# Pairing a minibinder with an exposed strand edge

A protein surface that sets backbone hydrogen-bonding groups beside oily side chains poses a double problem. A binder must replace the water around the polar groups while covering the hydrophobic ones, all without straining its own fold. Here the target is a putative restriction endonuclease domain-containing protein from Actinomycetes, and the binder has 65 residues.

Target sequence: MEYAKMRAIAEQLGAYAEQLEGTWTVEIGASGPILAMMCPSKRHEGTVRRIRNQLNEQIPETHPGYICENGPEIEHPALGRMRRPDAVVIPESVLDEPGLAVDASQVLAVVEIVSPSNPENDYREKMSEYPAMGIGHYMIVDPRAGTVEVHSEPCGSHYGHKEPYIFGDTVPLGPWAVDTSDFRRYGKPPA

Starting binder: NYAEFTLKFKDNDGNPIVPPVTIDSEKSSFKEILEAFLKKLEEKEGKSKMAKSLAKALREILKKM

Modelled complex:
């Protein structure tokens, strides 16, 4: 019952973190629970909002009853993982259910925005985790470089398809499209 | 029957605040887990404003347990 014990510790950490200044998130990674400070930049928040708004305009036509939402954790007990992606596409009804995490089997897509200073560790683990959870689409936005990658066709611990894009492109994500012409790179002035 | 795993604490840049804490889920109470975290925070308290703030908050919480 290793995951159940990790999950219980993660819940206690979440309750402890409510007593702290700032905003904290709890995940369960490959080695165990992670308590992380969440202080996203304005640029990060704006990018999430632009993606979420565009997806929510399109999802009702393709997947009635689904929504793009930021904030919920997703979990896969058999893999022993719980993650909090920047955005998820899930049934809206799940938001009304008790509990904190959404079962990964209900997740159609995840979106991650790479952080400015230490992106690679989370990025590498998630690259194998999300396909192993059976999540059909994984969009990675990197405002440092002004790039987007979209991964699809999960097969075990790998995605079978990868397509790169740059800011300014209209990026396909499953049956949807995300216009990135107004995405901003992190605080890098022109040379 | 042991479940041995690590607890990681990260700042907003994704860097460790303290070295990971090893947990034996069969033997460690949540209070003991927090005490182990506090011990690592106290080693950094003079060098890290975040460690100092977290240690202060954690001492208050542990008093109530």
């Amino acid at each position: 019952m290793e995951y159940a014990k990790m999950r219980a510790i993660a819940e206690q950490l979440g309750a402890y973190a409510e007593q702290l200044e700032g905003t904290w998130t709890v995940e369960i990674g490959a080695s165990g629970p992670i308590l992380a400070m969440m202080c996203p930049s304005k640029r990060h928040e704006g990018t999430v909002r632009r993606i979420r708004n565009q997806l929510n305009e399109q999802i009702p036509e393709t997947h009635p009853g689904y929504i793009c939402e930021n904030g919920p954790e997703i979990e896969h007990p058999a893999l022993g993982r719980m993650r909090r992606p920047d955005a998820v596409v899930i049934p809206e009804s799940v938001l009304d259910e008790p509990g904190l995490a959404v079962d990964a089997s209900q997740v159609l897509a995840v979106v991650e925005i790479v952080s400015p200073s230490n992106p690679e560790n989370d990025y590498r683990e998630k690259m194998s985790e999300y396909p192993a959870m059976g999540i059909g689409h994984y969009m990675i936005v990197d405002p440092r470089a002004g790039t987007v990658e979209v991964h699809s066709e999960p097969c075990g611990s790998h995605y079978g398809h990868k397509e790169p894009y740059i800011f300014g492109d209209t990026v396909p994500l499953g049956p949807w499209a995300v216009d990135t012409s107004d995405f901003r790179r992190y605080g890098k002035p022109p040379a | 029957n042991y479940a041995e795993f690590t607890l990681k604490f990260k700042d907003n840049d994704g860097n460790p605040i303290v070295p990971p804490v090893t947990i034996d889920s069969e033997k460690s109470s949540f209070k003991e887990i927090l005490e182990a975290f506090l011990k690592k925070l106290e080693e950094k308290e003079g060098k890290s404003k975040m460690a100092k703030s977290l240690a202060k908050a954690l001492r208050e919480i542990l008093k109530k347990m």

The binder's first strand pairs with the target's backbone from Ser31 to Met37, and its helices rest against target residues including Ile9, Leu13, Tyr16 and Trp24. Each step makes substitutions in the running best, initially this design. Every structure and binding outcome here comes from a model, not an experiment.

## The strand and nearby helices

Q: Would the K8G/I17Y/L54M variant bind the target more weakly than the running best, or more strongly?

A: Far more weakly, the model predicts, and it cannot place the binder reliably. Binder Lys8 ordinarily pairs with target Pro33 and Leu35, while binder Ile17 and Leu54 touch target Trp24. Flexible glycine may loosen the strand, though the substitutions cannot be judged separately.

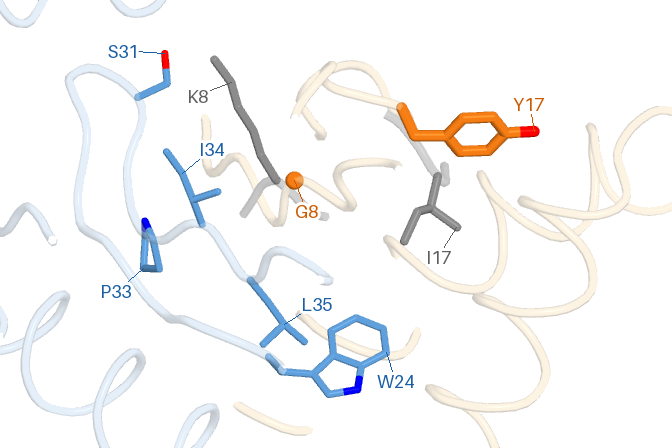
K8G and I17Y near target Trp24, Pro33, Ile34 and Leu35, with old side chains gray, new ones orange and target residues blue. These views use one predicted model apiece and draw its polar contacts as dashes; the text goes by what most predictions agree on, which may be fewer bonds.

Q: Is binding gained or reduced with D11S/F30Y/I33G/M50I?

A: Greatly reduced in the prediction, with no dependable arrangement. In the running best, binder Phe30 covers target Gln12 and Leu13, and binder Ile33 meets target Ile9. Glycine removes that side chain and tends to destabilize helices, making it one plausible cause.

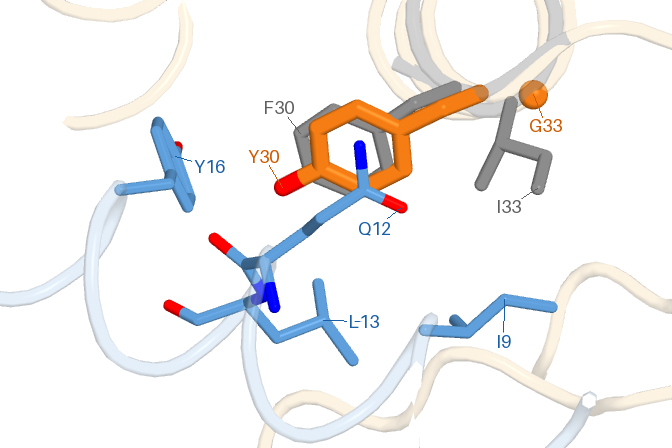
F30Y and I33G overlaid on the earlier pose, beside target Ile9, Gln12, Leu13 and Tyr16.

Q: Is binding lower or higher after L7Y/F9W/I23T/S25G?

A: Much lower, as computed, and the placement is uncertain. Binder Leu7 normally lies against target Leu13 and Pro33, and binder Phe9 against target Leu35. Larger aromatic rings may overcrowd this face of the strand.

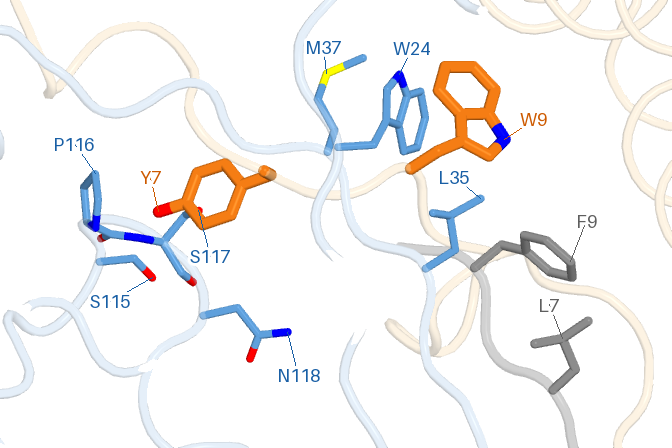
L7Y and F9W overlaid on the earlier pose, with target Trp24, Leu35, Met37 and Ser117.

## The loop and the strand leading into it

Q: Would D13K weaken or strengthen binding?

A: Strengthen it, the model expects, so this becomes the running best. Binder Lys13 keeps the backbone hydrogen bond and contact with target Ser117 but gives up aspartate's side-chain bond. The contacts do not explain the gain; reversing the charge might suit the surroundings.

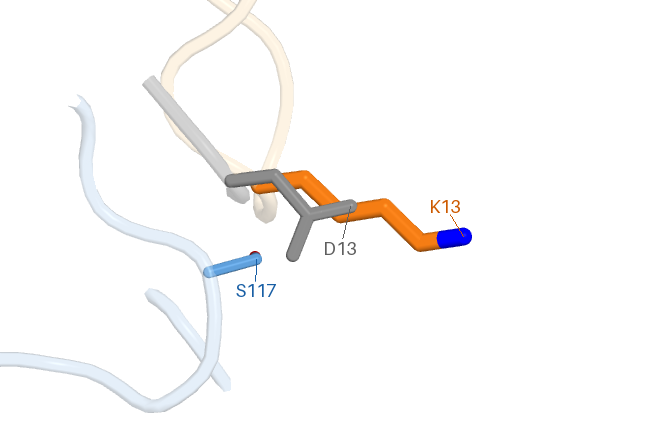
D13K beside target Ser117.

Q: Is binding gained or reduced with E4I/D11E/S25T?

A: Predicted binding is sharply reduced. The binder shifts: its Glu11 reaches target Cys39 and Ser115, and its Thr25 meets target Met1. Binder Ile4 takes over backbone pairing with target Ser31 from binder Thr6, which now pairs with target Pro33. The altered alignment may cost more than the new contacts repay.

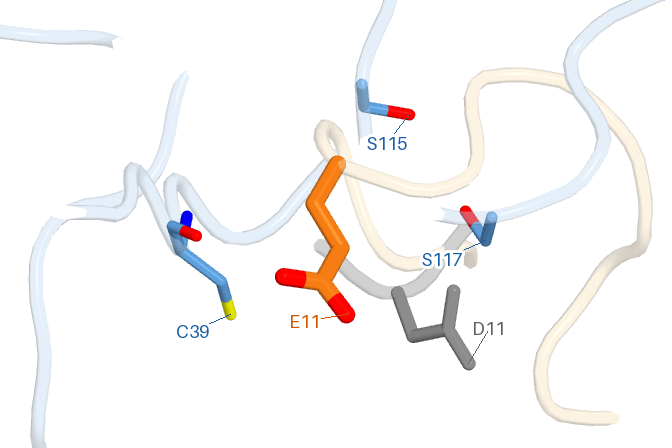
D11E near target Cys39, Ser115 and Ser117, with the old binder overlaid on the new pose.

Q: Is binding lower or higher after T6H/K8V/K13T/F37W?

A: Far lower in the model. Strand pairing survives, but binder His6 lacks threonine's side-chain bond to target Ser31, and binder Thr13 keeps only its backbone bond to target Ser117. Binder Trp37 reaches target Leu35 while binder Leu34 leaves target Tyr16, perhaps because the larger ring displaces the helix.

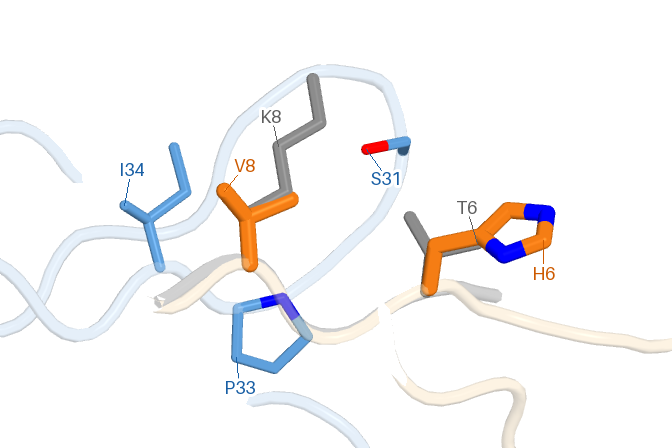
K8V and T6H beside target Ser31, Pro33 and Ile34.

Q: Would the T6S/D11Y/G14I/N15V variant bind more weakly or more strongly?

A: Much more weakly, by prediction, and no trustworthy complex emerges. The replaced loop residues hardly engage the target, so the trouble may be internal. Glycine and asparagine allow turn geometries that branched isoleucine and valine resist.

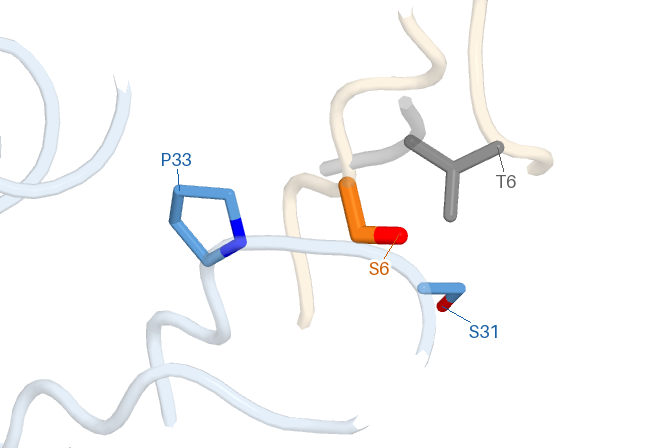
T6S overlaid on the earlier pose, near target Ser31 and Pro33.

## Along the paired strand

Q: Is binding gained or reduced with K8N/K10M/F30I/L58M?

A: Reduced, the model suggests. The backbone pairing at binder positions 8 and 10 holds, but binder Met10 lacks lysine's contact with target Ile34 and salt bridge to target Asp122. Binder Ile30 trades target Leu13 and Tyr16 for target Ile9. Either loss could contribute.

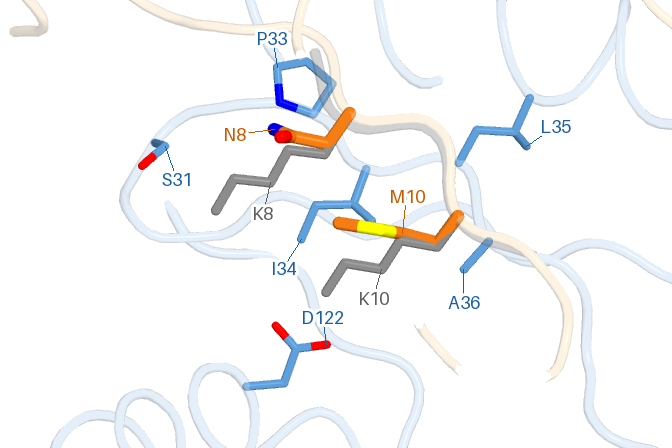
K10M and K8N near target Pro33, Ile34, Leu35, Ala36 and Asp122.

Q: Is binding lower or higher after F9R?

A: Far lower, as predicted, without a credible docking position. This lone substitution replaces the binder's ring against target Leu35 with a charged group. Burying that charge is probably costly and, together with the earlier tryptophan variant, suggests a need for a well-fitted hydrophobe.

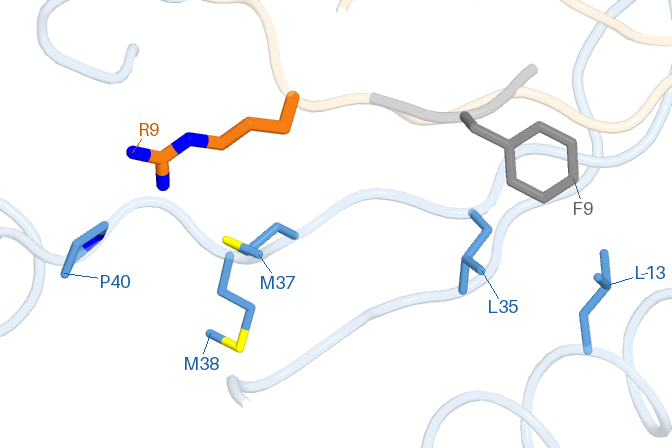
F9R overlaid on the earlier pose, among target Leu13, Leu35 and Met37.

Q: Would the Y2D/A3G/L7I variant bind more weakly or more strongly?

A: Far more strongly, the model predicts, and all three substitutions carry forward. Binder Asp2 makes no lasting contact, and binder Gly3 only grazes target Met1. Binder Ile7 still meets target Leu13 and Pro33 but loses target Ile9 here. These contacts leave the gain unexplained, although isoleucine's preference for strands may help.

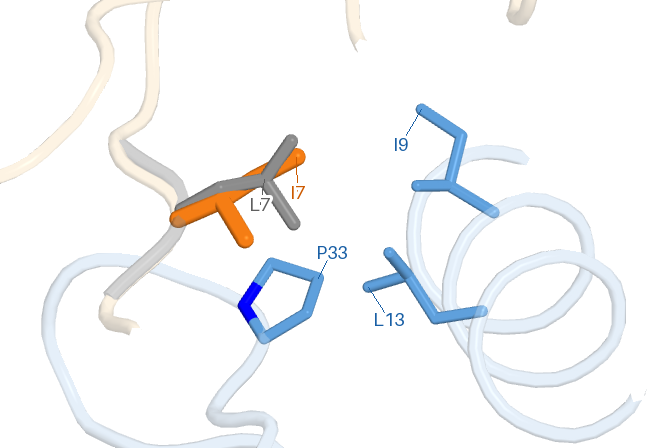
L7I beside target Ile9, Leu13 and Pro33.

## The helical face and adjoining strand

Q: Is binding gained or reduced with L54Y?

A: Heavily reduced, by computation. Binder Tyr54 retains target Trp24 but loses target Leu20, and binder Met50 comes away from target Met37. A rigid ring with a polar tip probably fits this hydrophobic patch poorly and disturbs its neighbor.

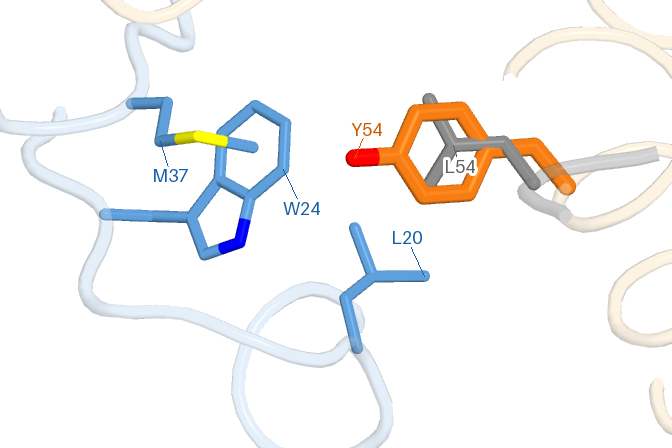
L54Y among target Leu20, Trp24 and Met37.

Q: Is binding lower or higher after E4K/F30Y/I33L/F37M?

A: The prediction is much lower. Binder positions 30, 34 and 37 all lose target Tyr16, and binder Leu33 merely brushes target Ile9. Uncovering the target's tyrosine is a likely cost, though no single substitution can be blamed.

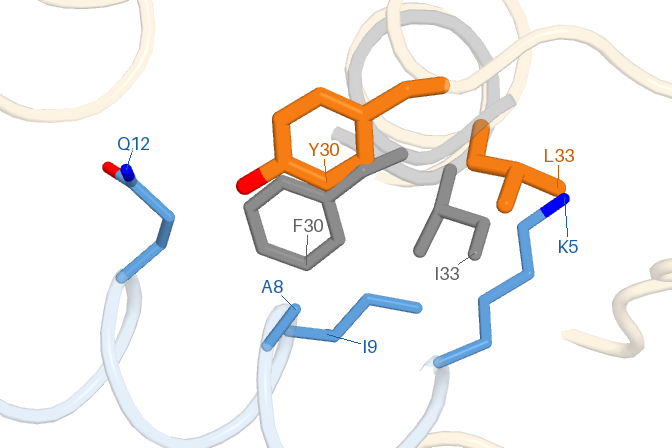
F30Y and I33L near target Lys5, Ile9 and Gln12, with the old binder overlaid on the new pose.

Q: Would the K10L variant bind more weakly or more strongly?

A: Probably neither; the predictions are roughly equal, so lysine stays. Binder Leu10 keeps the backbone pairing and contacts with target Ile34 and Ala36, but cannot form the salt bridge to target Asp122. That bridge seems dispensable, although a new backbone bond from binder Asn12 to target Ser117 may compensate.

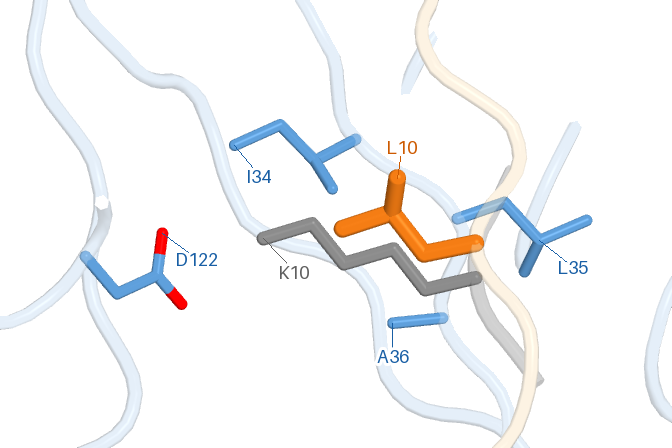
K10L near target Ile34, Leu35, Ala36 and Asp122.

Q: Is binding gained or reduced with K8H/N12E/E26Q/L54D?

A: Greatly reduced, the model indicates. Binder His8 adds contact with target Ser31, and binder Glu12 with target Cys39 and Ser117. However, binder Asp54 abandons target Leu20 and Trp24. A short, charged side chain seems ill suited to that oily surface.

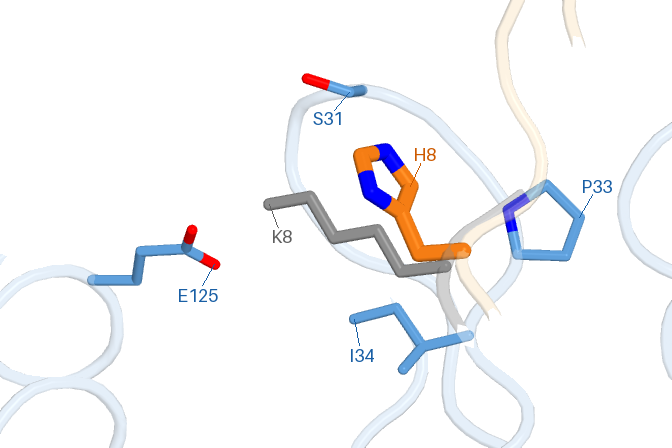
K8H near target Ser31, Pro33, Ile34 and Glu125.

Q: Is binding lower or higher after F5V/K8T/M50L/L54M?

A: Higher in the prediction, making this the running best. Binder Val5 keeps target Met6, Ile9 and Pro33, and binder Thr8 preserves the backbone pairing. Binder Leu50 and Met54 hold target Met37 and Trp24, respectively. Contacts with target Ser31 and Leu20 are among those lost, so the gain may instead reflect valine and threonine favoring a strand. L54M also appears in the first step, a warning against judging a substitution by its group.

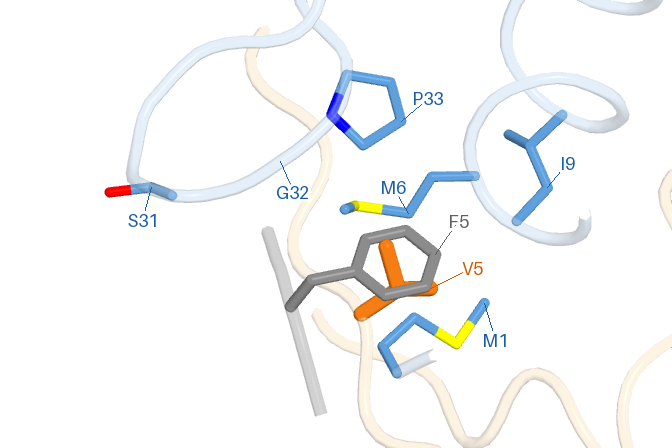
F5V near target Met1, Met6, Ile9, Gly32 and Pro33.

Q: Would the L34E/M54H/I61A variant bind more weakly or more strongly?

A: Far more weakly, as modelled. Binder Glu34 scarcely reaches target Tyr16, and binder Phe37 loses it. Binder His54 still touches target Trp24, and binder Ala61 still meets target Tyr16 and Gln19. More polar or smaller side chains probably cover these surfaces less well.

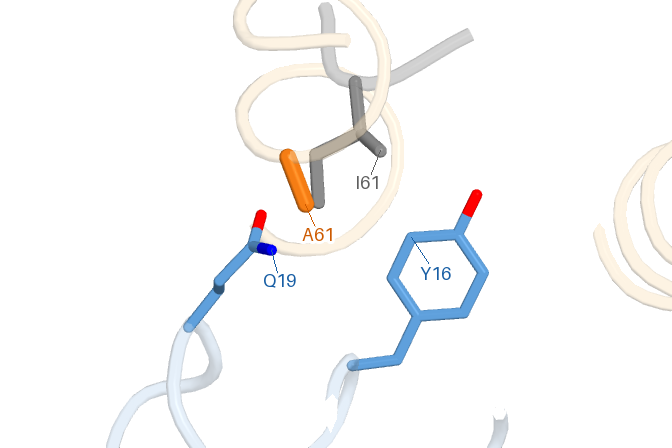
I61A beside target Tyr16 and Gln19.

## The amino terminus and strand

Q: Is binding gained or reduced with G3D/E4D/K10S?

A: Reduced, according to the model. Binder Ser10 keeps its backbone pairing but loses target Ile34 and Asp122, while binder Phe30 and Leu34 leave target Tyr16. Methionine at position 10 also misses target Ile34, whereas leucine keeps it, hinting that this contact matters more than the charge.

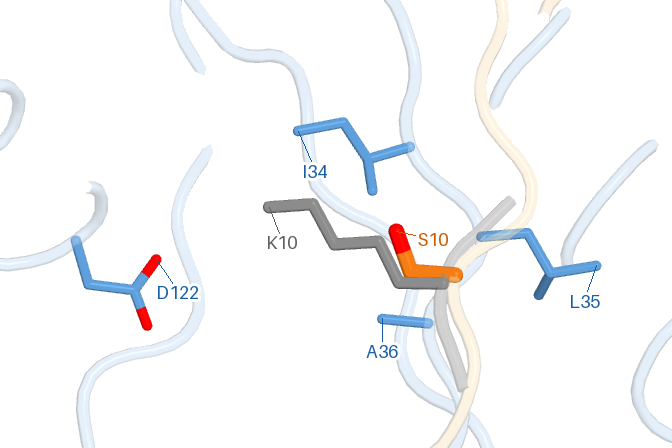
K10S near target Ile34, Leu35, Ala36 and Asp122.

Q: Is binding lower or higher after G3Y?

A: Neither; predicted binding is essentially the same, and glycine stays. Binder Tyr3, like glycine, only skims target Met1, so the ring apparently finds little to bury.

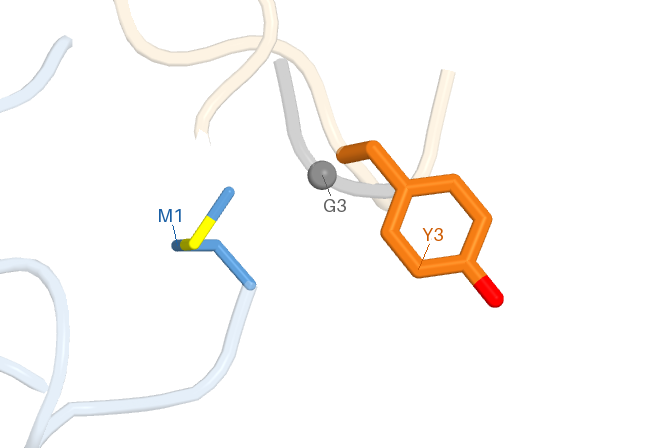
G3Y beside target Met1.

## The whole interface

The best design carries Y2D/A3G/F5V/L7I/K8T/D13K/M50L/L54M. Its interface is modelled with confidence, and its predicted binding far exceeds the starting design's.

Final binder: NDGEVTITFKDNKGNPIVPPVTIDSEKSSFKEILEAFLKKLEEKEGKSKLAKSMAKALREILKKM

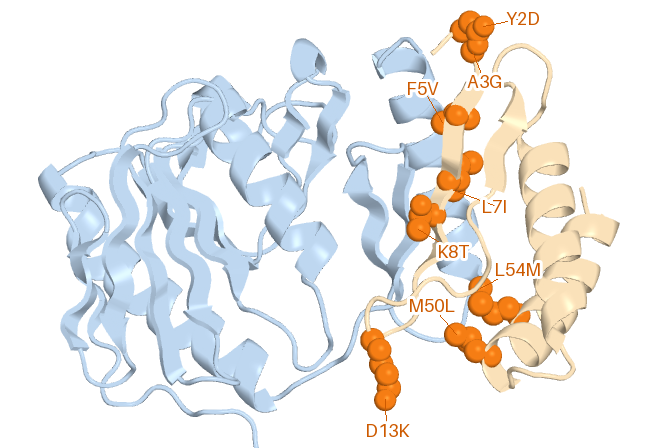
The final complex, with the target pale blue, the binder pale orange and side chains that differ from the start as orange spheres.

The predictions favor a binder strand whose positions 8 and 10 pair with the backbone of target Pro33, Leu35 and Met37. Strand-forming Val5, Ile7 and Thr8 suit the binder, though each arrives in a group. Binder Phe9 supplies hydrophobic cover for target Leu35, lysine or leucine serves at position 10, and lysine is preferred to aspartate at position 13.

On the binder's helices, the predictions favor nonpolar side chains: Ile33 against target Ile9; Phe30, Leu34, Phe37, Leu58 and Ile61 around target Tyr16; Leu50 against target Met37; and methionine or leucine at position 54 against target Trp24.

The clearest things to avoid are arginine at binder position 9 and tyrosine at 54. Grouped substitutions also argue against glycine within the paired strand or first helix, branched residues in the turn, polar residues on the helical face, and changes that shift the strand or uncover target Tyr16.